Variants of a minibinder against the glutamate-rich protein GrpB

The target is the glutamate-rich protein GrpB, or possibly one domain of it. The binding site is a helical surface and the loop that follows it.

Target sequence: MEEVVVMDYEPEWRHAFAQEKIKILSAMTGLEVRIEHIGSTAVQGLGAKPTIDIMAGVSELGLVDERYIRRLEQIGYEYVPKPEFPERMFFRRGLWRAGTHHLHIYRYQGKHWADQLLFREYLKKDTSTREQYFNLKKELEAQFKHDRVSYTNGKDDFIRSVIERARQDSDWMRQLDIGGE

Starting minibinder, 68 residues: RMREGDRAYILYDRESGFYFIVIFDENDNLVRVESEDRLRVRQEGDYIYAYSYALRREFRFRAEEVRR

In silico complex, binder last:
């Protein structure tokens, strides 16, 4: 059982993302796609598990058919069906349950795309919220050292509350080009 | 959108952690330059100039050296 480890921010995380973006762009040749670095490793100075979260936006999920799924698998991204959440296609790269990279595919400028970017941008702009998130993650690490599912679930209410607050800051949100209605 | 024959390269600035993805077509013409932040890009001869609004800096690199 892999331990949950929350480490200090590493600048190399941005480079790791860039290397994967090039591979994913190539695997998705012929498809209009936008690739974003999301999650805690996308926020400079924020400690996190060293899992690189990558988001791809497409105009319609149905465009990512078996041809593209196979190409993504050829570069190490295993498709993980999530029938309970049809608005996302999920792929992971790395050891089982230890995964080093996660690829999330959503509709470009849809609700989930926008939520991910709002969370990222809010953490970038608001130091107090960023510190609260780090402290929460350290608490969850201590409590759920060997229970990655509970660690991940423990963040949900915080993430949702931040996104809700971000959407209520109309002037700031209007300055962002995120979409999501 | 990547087309068949397009090639992508990474340039990385170690001090800032800032990166560029530079895309050329199969004839070595510049298709675009991307980063995680908005850029203004121009090319003069073999030199590519990318201004980062986030860093308030202009970066300059040679297209031939990017492709090496």
């Amino acid at each position: 059982m892999e331990e949950v480890v929350v480490m200090d921010y590493e600048p190399e995380w941005r480079h790791a993302f860039a290397q994967e973006k090039i591979k994913i762009l190539s695997a998705m040749t012929g498809l209009e796609v936008r690739i974003e670095h999301i999650g805690s490793t996308a926020v400079q100075g924020l400690g996190a598990k060293p899992t690189i979260d990558i988001m791809a936006g497409v105009s319609e999920l149905g465009l990512v058919d078996e041809r593209y799924i196979r190409r993504l698998e050829q570069i190490g991204y295993e498709y993980v069906p999530k029938p309970e959440f049809p608005e996302r296609m999920f792929f992971r790269r790395g050891l089982w349950r230890a995964g080093t990279h996660h690829l999330h595919i959503y509709r470009y400028q849809g609700k989930h795309w926008a939520d991910q970017l709002l969370f990222r941008e809010y953490l970038k702009k608001d130091t107090s919220t960023r510190e609260q998130y780090f402290n929460l993650k350290k608490e969850l690490e201590a409590q759920f050292k060997h229970d990655r599912v509970s660690y991940t679930n423990g963040k949900d209410d915080f993430i949702r509350s931040v996104i809700e607050r971000a959407r209520q800051d109309s002037d700031w949100m209007r300055q962002l080009d995120i979409g999501g209605e | 959108r990547m087309r068949e024959g397009d090639r992508a390269y990474i340039l990385y600035d170690r001090e800032s952690g800032f990166y560029f993805i530079v895309i050329f077509d199969e004839n070595d013409n510049l298709v675009r330059v991307e980063s995680e932040d908005r850029l203004r890009v121009r090319q003069e001869g073999d030199y590519i100039y990318a201004y980062s609004y986030a860093l308030r800096r202009e970066f300059r690199f040679r297209a031939e050296e990017v492709r090496r």

On the target, the helical part of the site runs from Pro11 to Ser26 and the loop from Thr29 to Glu32. Binder strand residues Ala8, Ile10, Tyr12, Tyr19 and Ile21 cover the helix, while binder Glu34 and Glu36 form salt bridges with target Lys21 and Arg14, respectively. The binder's first two residues meet the loop.

All structures and binding effects described here are predicted by computation, not measured. Each mutant is made from, and compared with, the best design so far, called the parent.

1. V41I/E64R leaves predicted affinity about the same. Binder position 41, in the fourth strand, gains a methyl group, and position 64, in the helix, reverses its charge. Neither keeps up a contact with the target before or after, which probably explains the neutral result. The parent is retained.

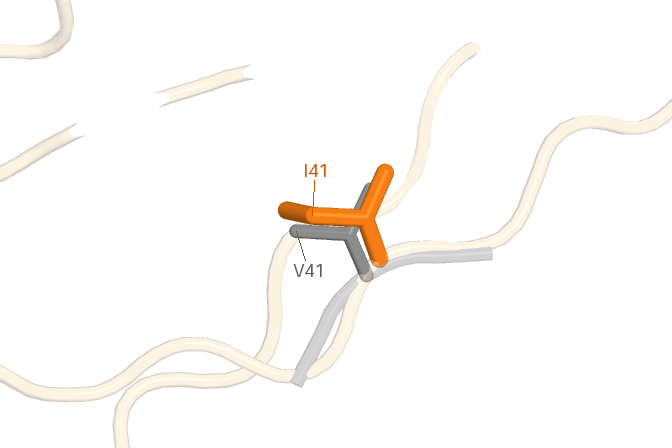
Close-up of V41I, with the old side chain gray and the new one orange; target residues, blue in these views, are too distant to appear here. Throughout, dashed lines are the polar contacts of just the one model drawn; the text goes by what most predictions agree on, which may be fewer bonds.

2. With M2N, predicted affinity decreases. Binder Met2 lies against target Leu25 and Thr29 and shares a backbone hydrogen bond with Gly30. The mutant cannot be placed reliably, so its contacts are unknown. Shorter, polar asparagine is plausibly a poor partner for the target's leucine.

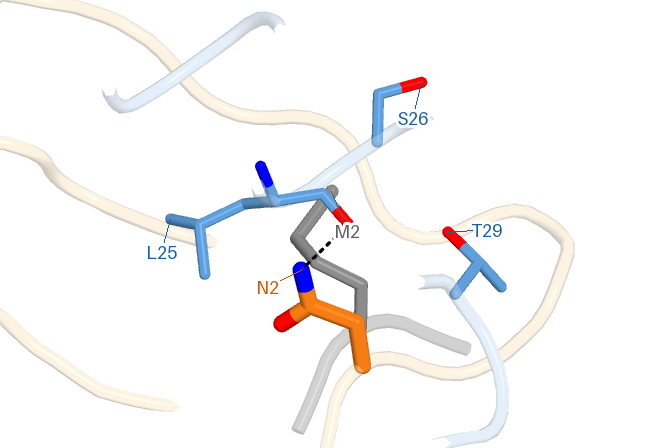
M2N, shown with target Leu25, Ser26 and Thr29.

3. Y12F/E34D has a negative predicted effect. Binder Tyr12, which rests on target His15, loses its hydroxyl, and the acid that pairs with target Lys21 becomes one carbon shorter. Aspartate may not reach the lysine, but the modelled complex is uncertain and either mutation could be responsible.

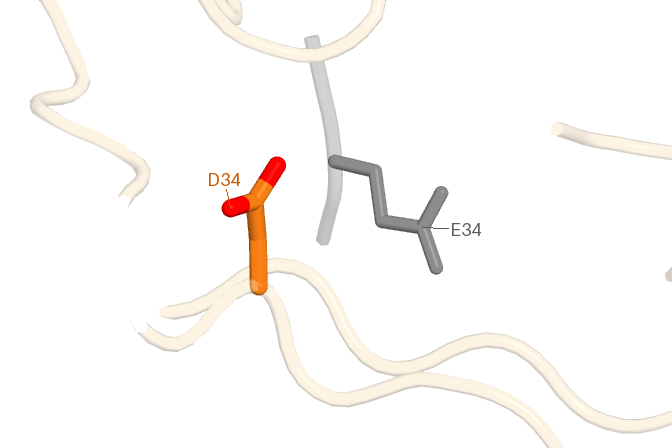
E34D, with the old binder overlaid on the new pose and no target residue near enough to draw.

4. For R1Y/G17E, the predicted effect is neutral. Binder Arg1 touches target Gly30 and hydrogen-bonds to its backbone; tyrosine gives up that bond but extends over Gly30, Leu31 and Glu32. Binder Glu17 keeps the glycine's backbone hydrogen bond to target Arg14 and adds contact with Pro11, while binder Met2 loses touch with target Thr29. Gains and losses may cancel, and neither mutation is kept.

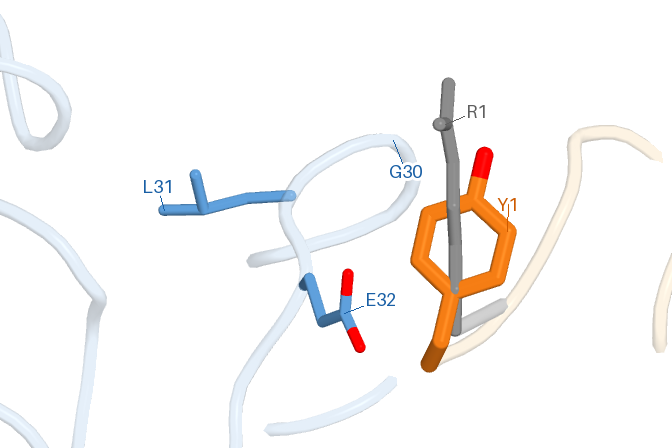
R1Y beside target Gly30, Leu31 and Glu32.

5. Predicted affinity decreases with E34A/E36G. Both carboxylates that pair with target Lys21 and Arg14 are removed, and no dependable binding arrangement emerges. Lost charge pairing is the simplest reading, although glycine may also loosen the binder's loop.

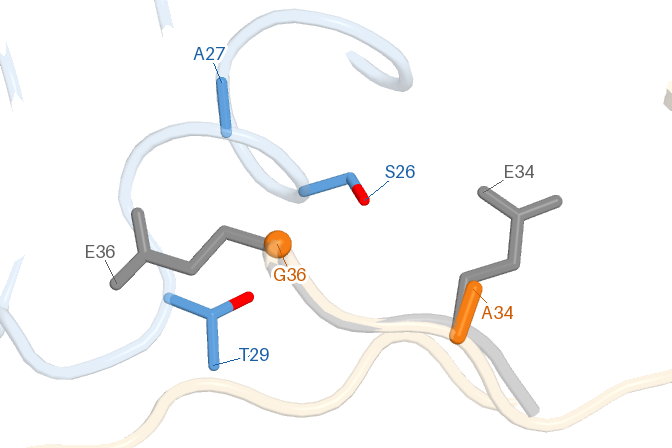
E34A/E36G, with the old binder superposed on the new pose and target Ser26, Ala27 and Thr29 drawn.

6. The predicted effect of M2L/S16E is negative. Leucine keeps binder position 2 hydrophobic, but its branched shape may fit target Leu25 and Thr29 less well than flexible methionine. Binder Ser16 only grazes target Arg14, and although glutamate could in principle pair with it, the mutant's placement is too uncertain to tell. The two effects cannot be separated.

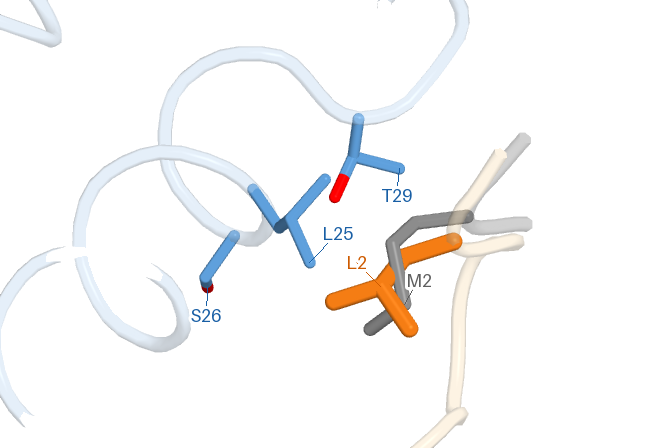
M2L, shown with target Leu25, Ser26 and Thr29.

7. Y19S/E36V sharply decreases predicted affinity. In the parent, binder Tyr19 covers target Phe17 and Ala18, and binder Glu36 pairs with target Arg14. Serine lacks the ring and valine the charge, so a packing surface and a salt bridge are probably lost together. The model offers no trustworthy complex.

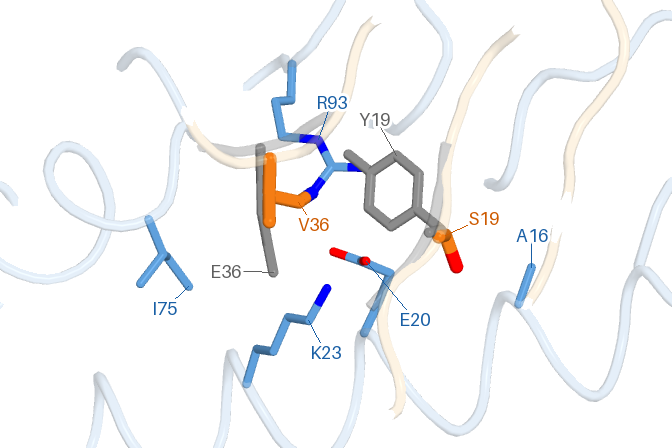
Y19S/E36V, with the old binder overlaid on the new pose, and target Ala16, Glu20, Lys23, Ile75 and Arg93.

8. E34Q has a strongly negative predicted effect. Glutamine is nearly the size of glutamate but cannot form the salt bridge with target Lys21, and the binder's position becomes unreliable. This single mutation suggests that the charge matters; the aspartate in mutant 3 hints that reach may too. The contacts do not explain why removing both acids in mutant 5 costs less.

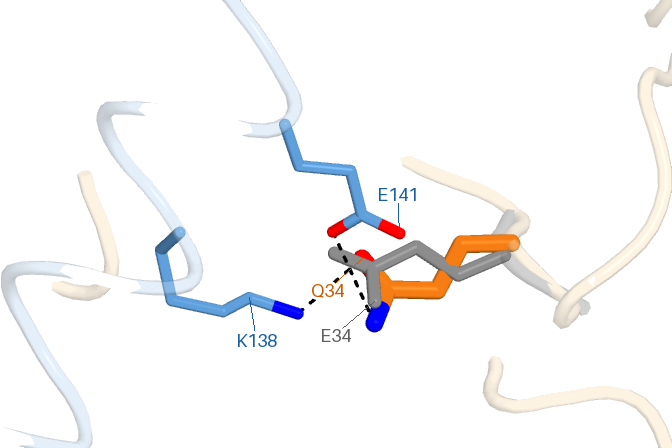
E34Q, with the old binder superposed on the new pose and target Lys138 and Glu141 drawn.

9. With R1M, predicted affinity increases greatly. Where arginine engages only target Gly30, binder Met1 lies along Gly30, Leu31 and Glu32, and its backbone hydrogen-bonds to Glu32. Tyrosine in mutant 4 reaches the same residues without a net gain, so the new bond or methionine's flexible fit may make the difference. This mutant becomes the parent.

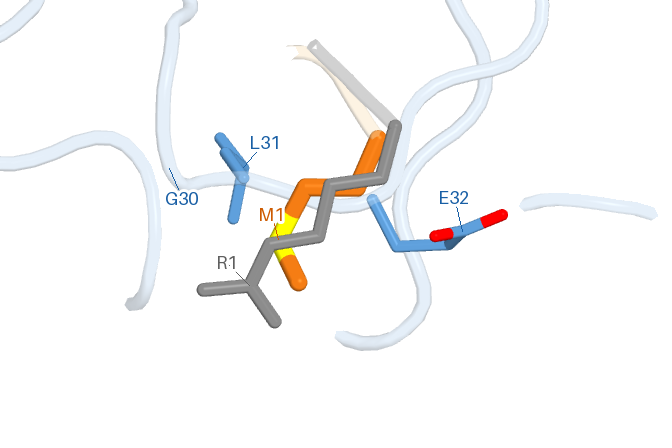
R1M beside target Gly30, Leu31 and Glu32.

10. F18D/Y19E brings a large decrease in predicted affinity. Binder position 18 loses its marginal contact with target Arg14. Glu19 abandons the tyrosine's partners, target Phe17 and Ala18, and instead touches and hydrogen-bonds to His15. Binder Glu36 also gains a salt bridge with target Lys124. These polar contacts apparently fail to replace aromatic cover over a nonpolar patch, though two adjacent acids could also unsettle the strand.

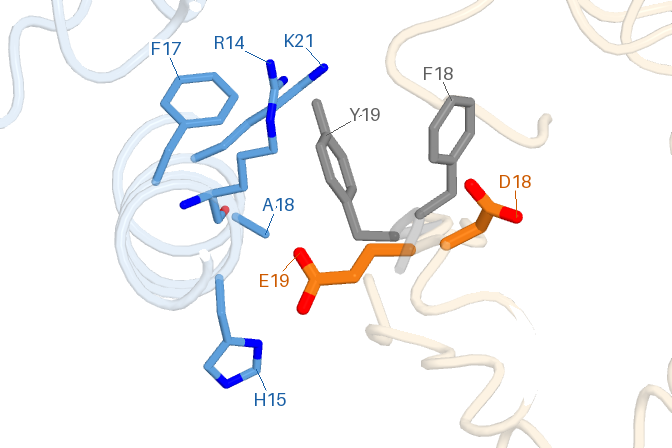
F18D/Y19E, shown with target Arg14, His15, Phe17, Ala18 and Lys21.

11. For M2A, the predicted effect is strongly negative. Alanine loses methionine's hold on target Leu25 and Thr29 and its backbone bond to Gly30, merely brushing Gly30 and Leu31. Binder Met1 gains a backbone hydrogen bond with target Leu25 but loses its packing against Gly30 and Leu31 and its bond to Glu32. The Met2 side chain thus seems to position its neighbour as well.

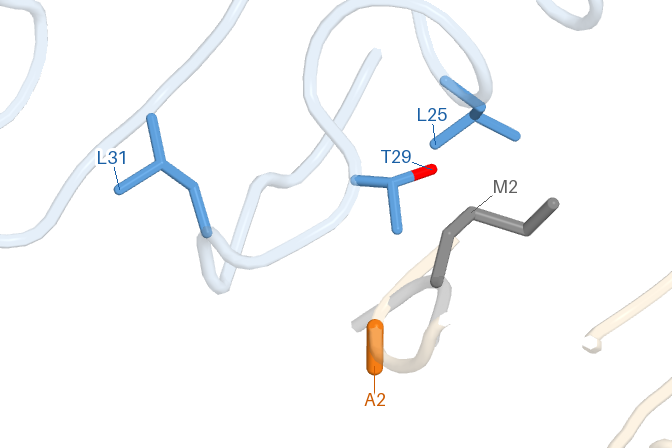
M2A beside target Leu25, Thr29 and Leu31.

12. Predicted affinity decreases steeply with M2K/I10M. Lysine introduces a charge where binder Met2 meets nonpolar target Leu25. Methionine replaces the strand-favoring binder Ile10, which sits against target Ala18, Gln19 and Ile22. Either change could hurt, and without a credible modelled complex the cause stays open.

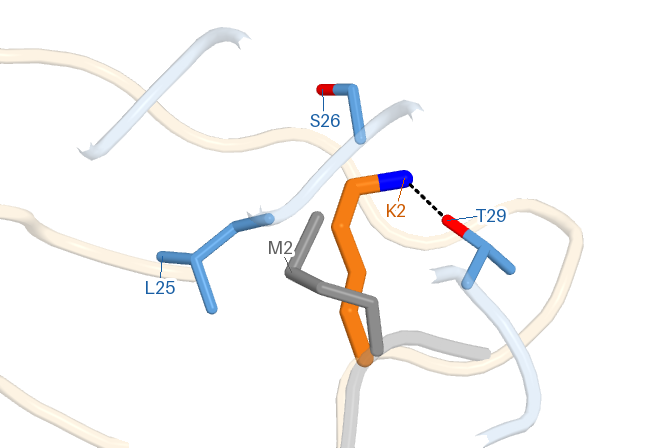
M2K, shown with target Leu25, Ser26 and Thr29.

13. M2H/E36F has a large negative predicted effect. Histidine puts a rigid, polar ring in place of binder Met2, and phenylalanine removes the acid that pairs with target Arg14. Both ends of the interface are probably disturbed, but the mutant's docking is too doubtful to show how.

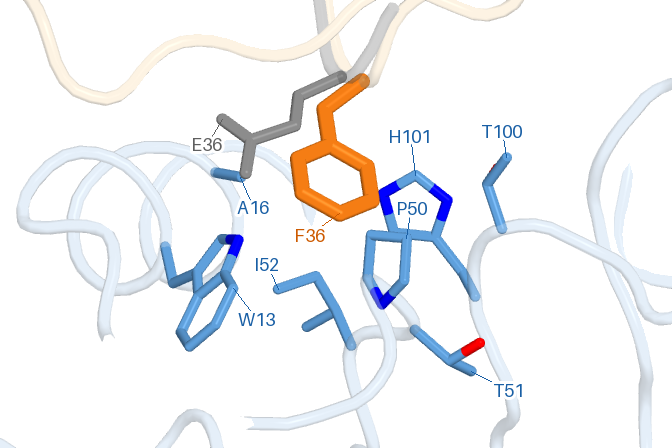
E36F, with the old binder overlaid on the new pose, among target residues including Trp13, Ala16, Pro50 and His101.

14. I10L/Y12W increases predicted affinity. Binder Leu10 keeps isoleucine's contacts with target Ala18, Gln19 and Ile22, while the larger ring of Trp12 reaches target Arg14 as well as His15. The gain could come from a better leucine fit or from the broader aromatic surface. Both mutations pass into the new parent.

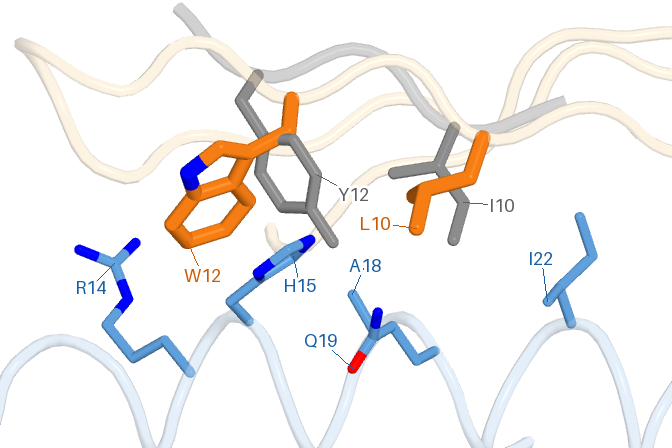
I10L/Y12W beside target Arg14, His15, Ala18, Gln19 and Ile22.

15. With E36Y, predicted affinity decreases sharply. Tyrosine lies against target Arg14, Phe17 and His37 and hydrogen-bonds to His37, but the salt bridge is gone. Target Arg14 also loses its contact with binder Trp12 and its hydrogen bond to the backbone of binder Gly17. Glutamate may hold the arginine in place for these partners, a role that added packing does not fill.

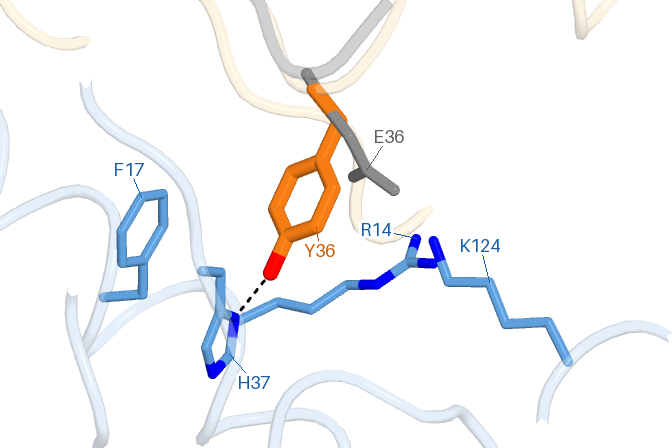
E36Y, shown with target Arg14, Phe17, His37 and Lys124.

16. The predicted effect of W12Y/F18M is positive. Binder position 12 returns to tyrosine, keeping target His15 but releasing Arg14, and Met18 lacks even the faint contact that phenylalanine makes with that arginine. The contacts do not account for the gain, though tryptophan is evidently dispensable in this setting. Both mutations are kept.

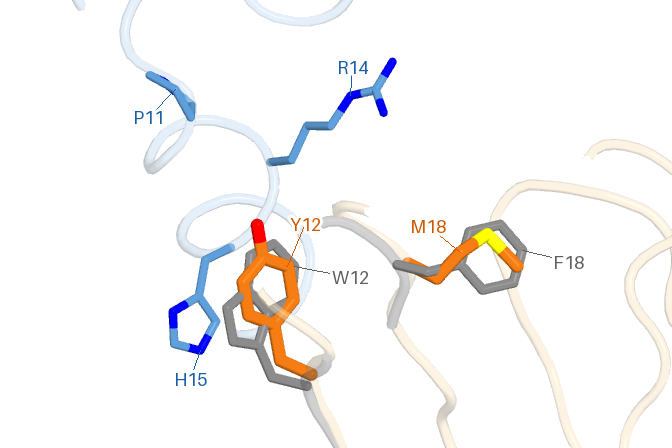
W12Y/F18M, shown with target Pro11, Arg14 and His15.

Mutant 16 is the best design overall. It differs from the start by R1M/I10L/F18M, its predicted affinity is far higher, and its interface is modelled with confidence.

Final sequence: MMREGDRAYLLYDRESGMYFIVIFDENDNLVRVESEDRLRVRQEGDYIYAYSYALRREFRFRAEEVRR

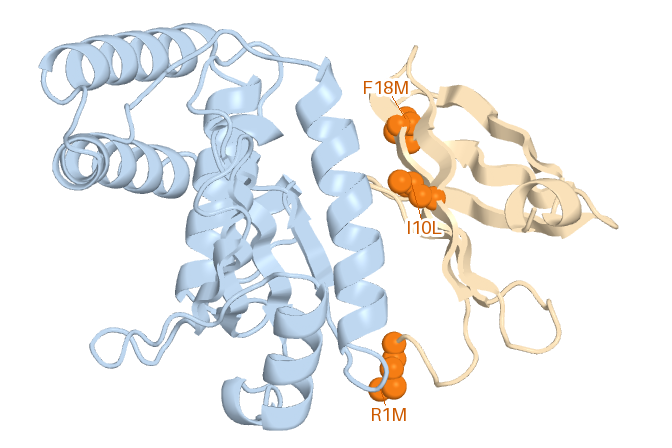
The whole final complex, with the target pale blue, the binder pale orange and the side chains that differ from the start as orange spheres.

At the target's loop, the predictions favor methionine at binder positions 1 and 2: the first follows Gly30 to Glu32, and the second rests on Leu25 and Thr29. Along the target's helix, they favor a nonpolar and aromatic face. In the final model, binder Ala8, Leu10 and Ile21 together cover target Ala18, Gln19, Lys21, Ile22 and Leu25. Binder Tyr12 meets target His15, and binder Tyr19 covers target Phe17 and Ala18 while also hydrogen-bonding to Lys21. Ala8 and Ile21 are never varied, so their importance is untested, as is that of the final contacts from binder Glu4 to target Thr29 and binder Arg14 to target Glu12.

The predictions also favor glutamate at binder positions 34 and 36, opposite target Lys21 and Arg14. They argue against neutralizing either acid, even in exchange for more packing, and against a small or polar residue at position 2. On the evidence of double mutants only, they also disfavor trading the ring at position 19 for a small or acidic side chain.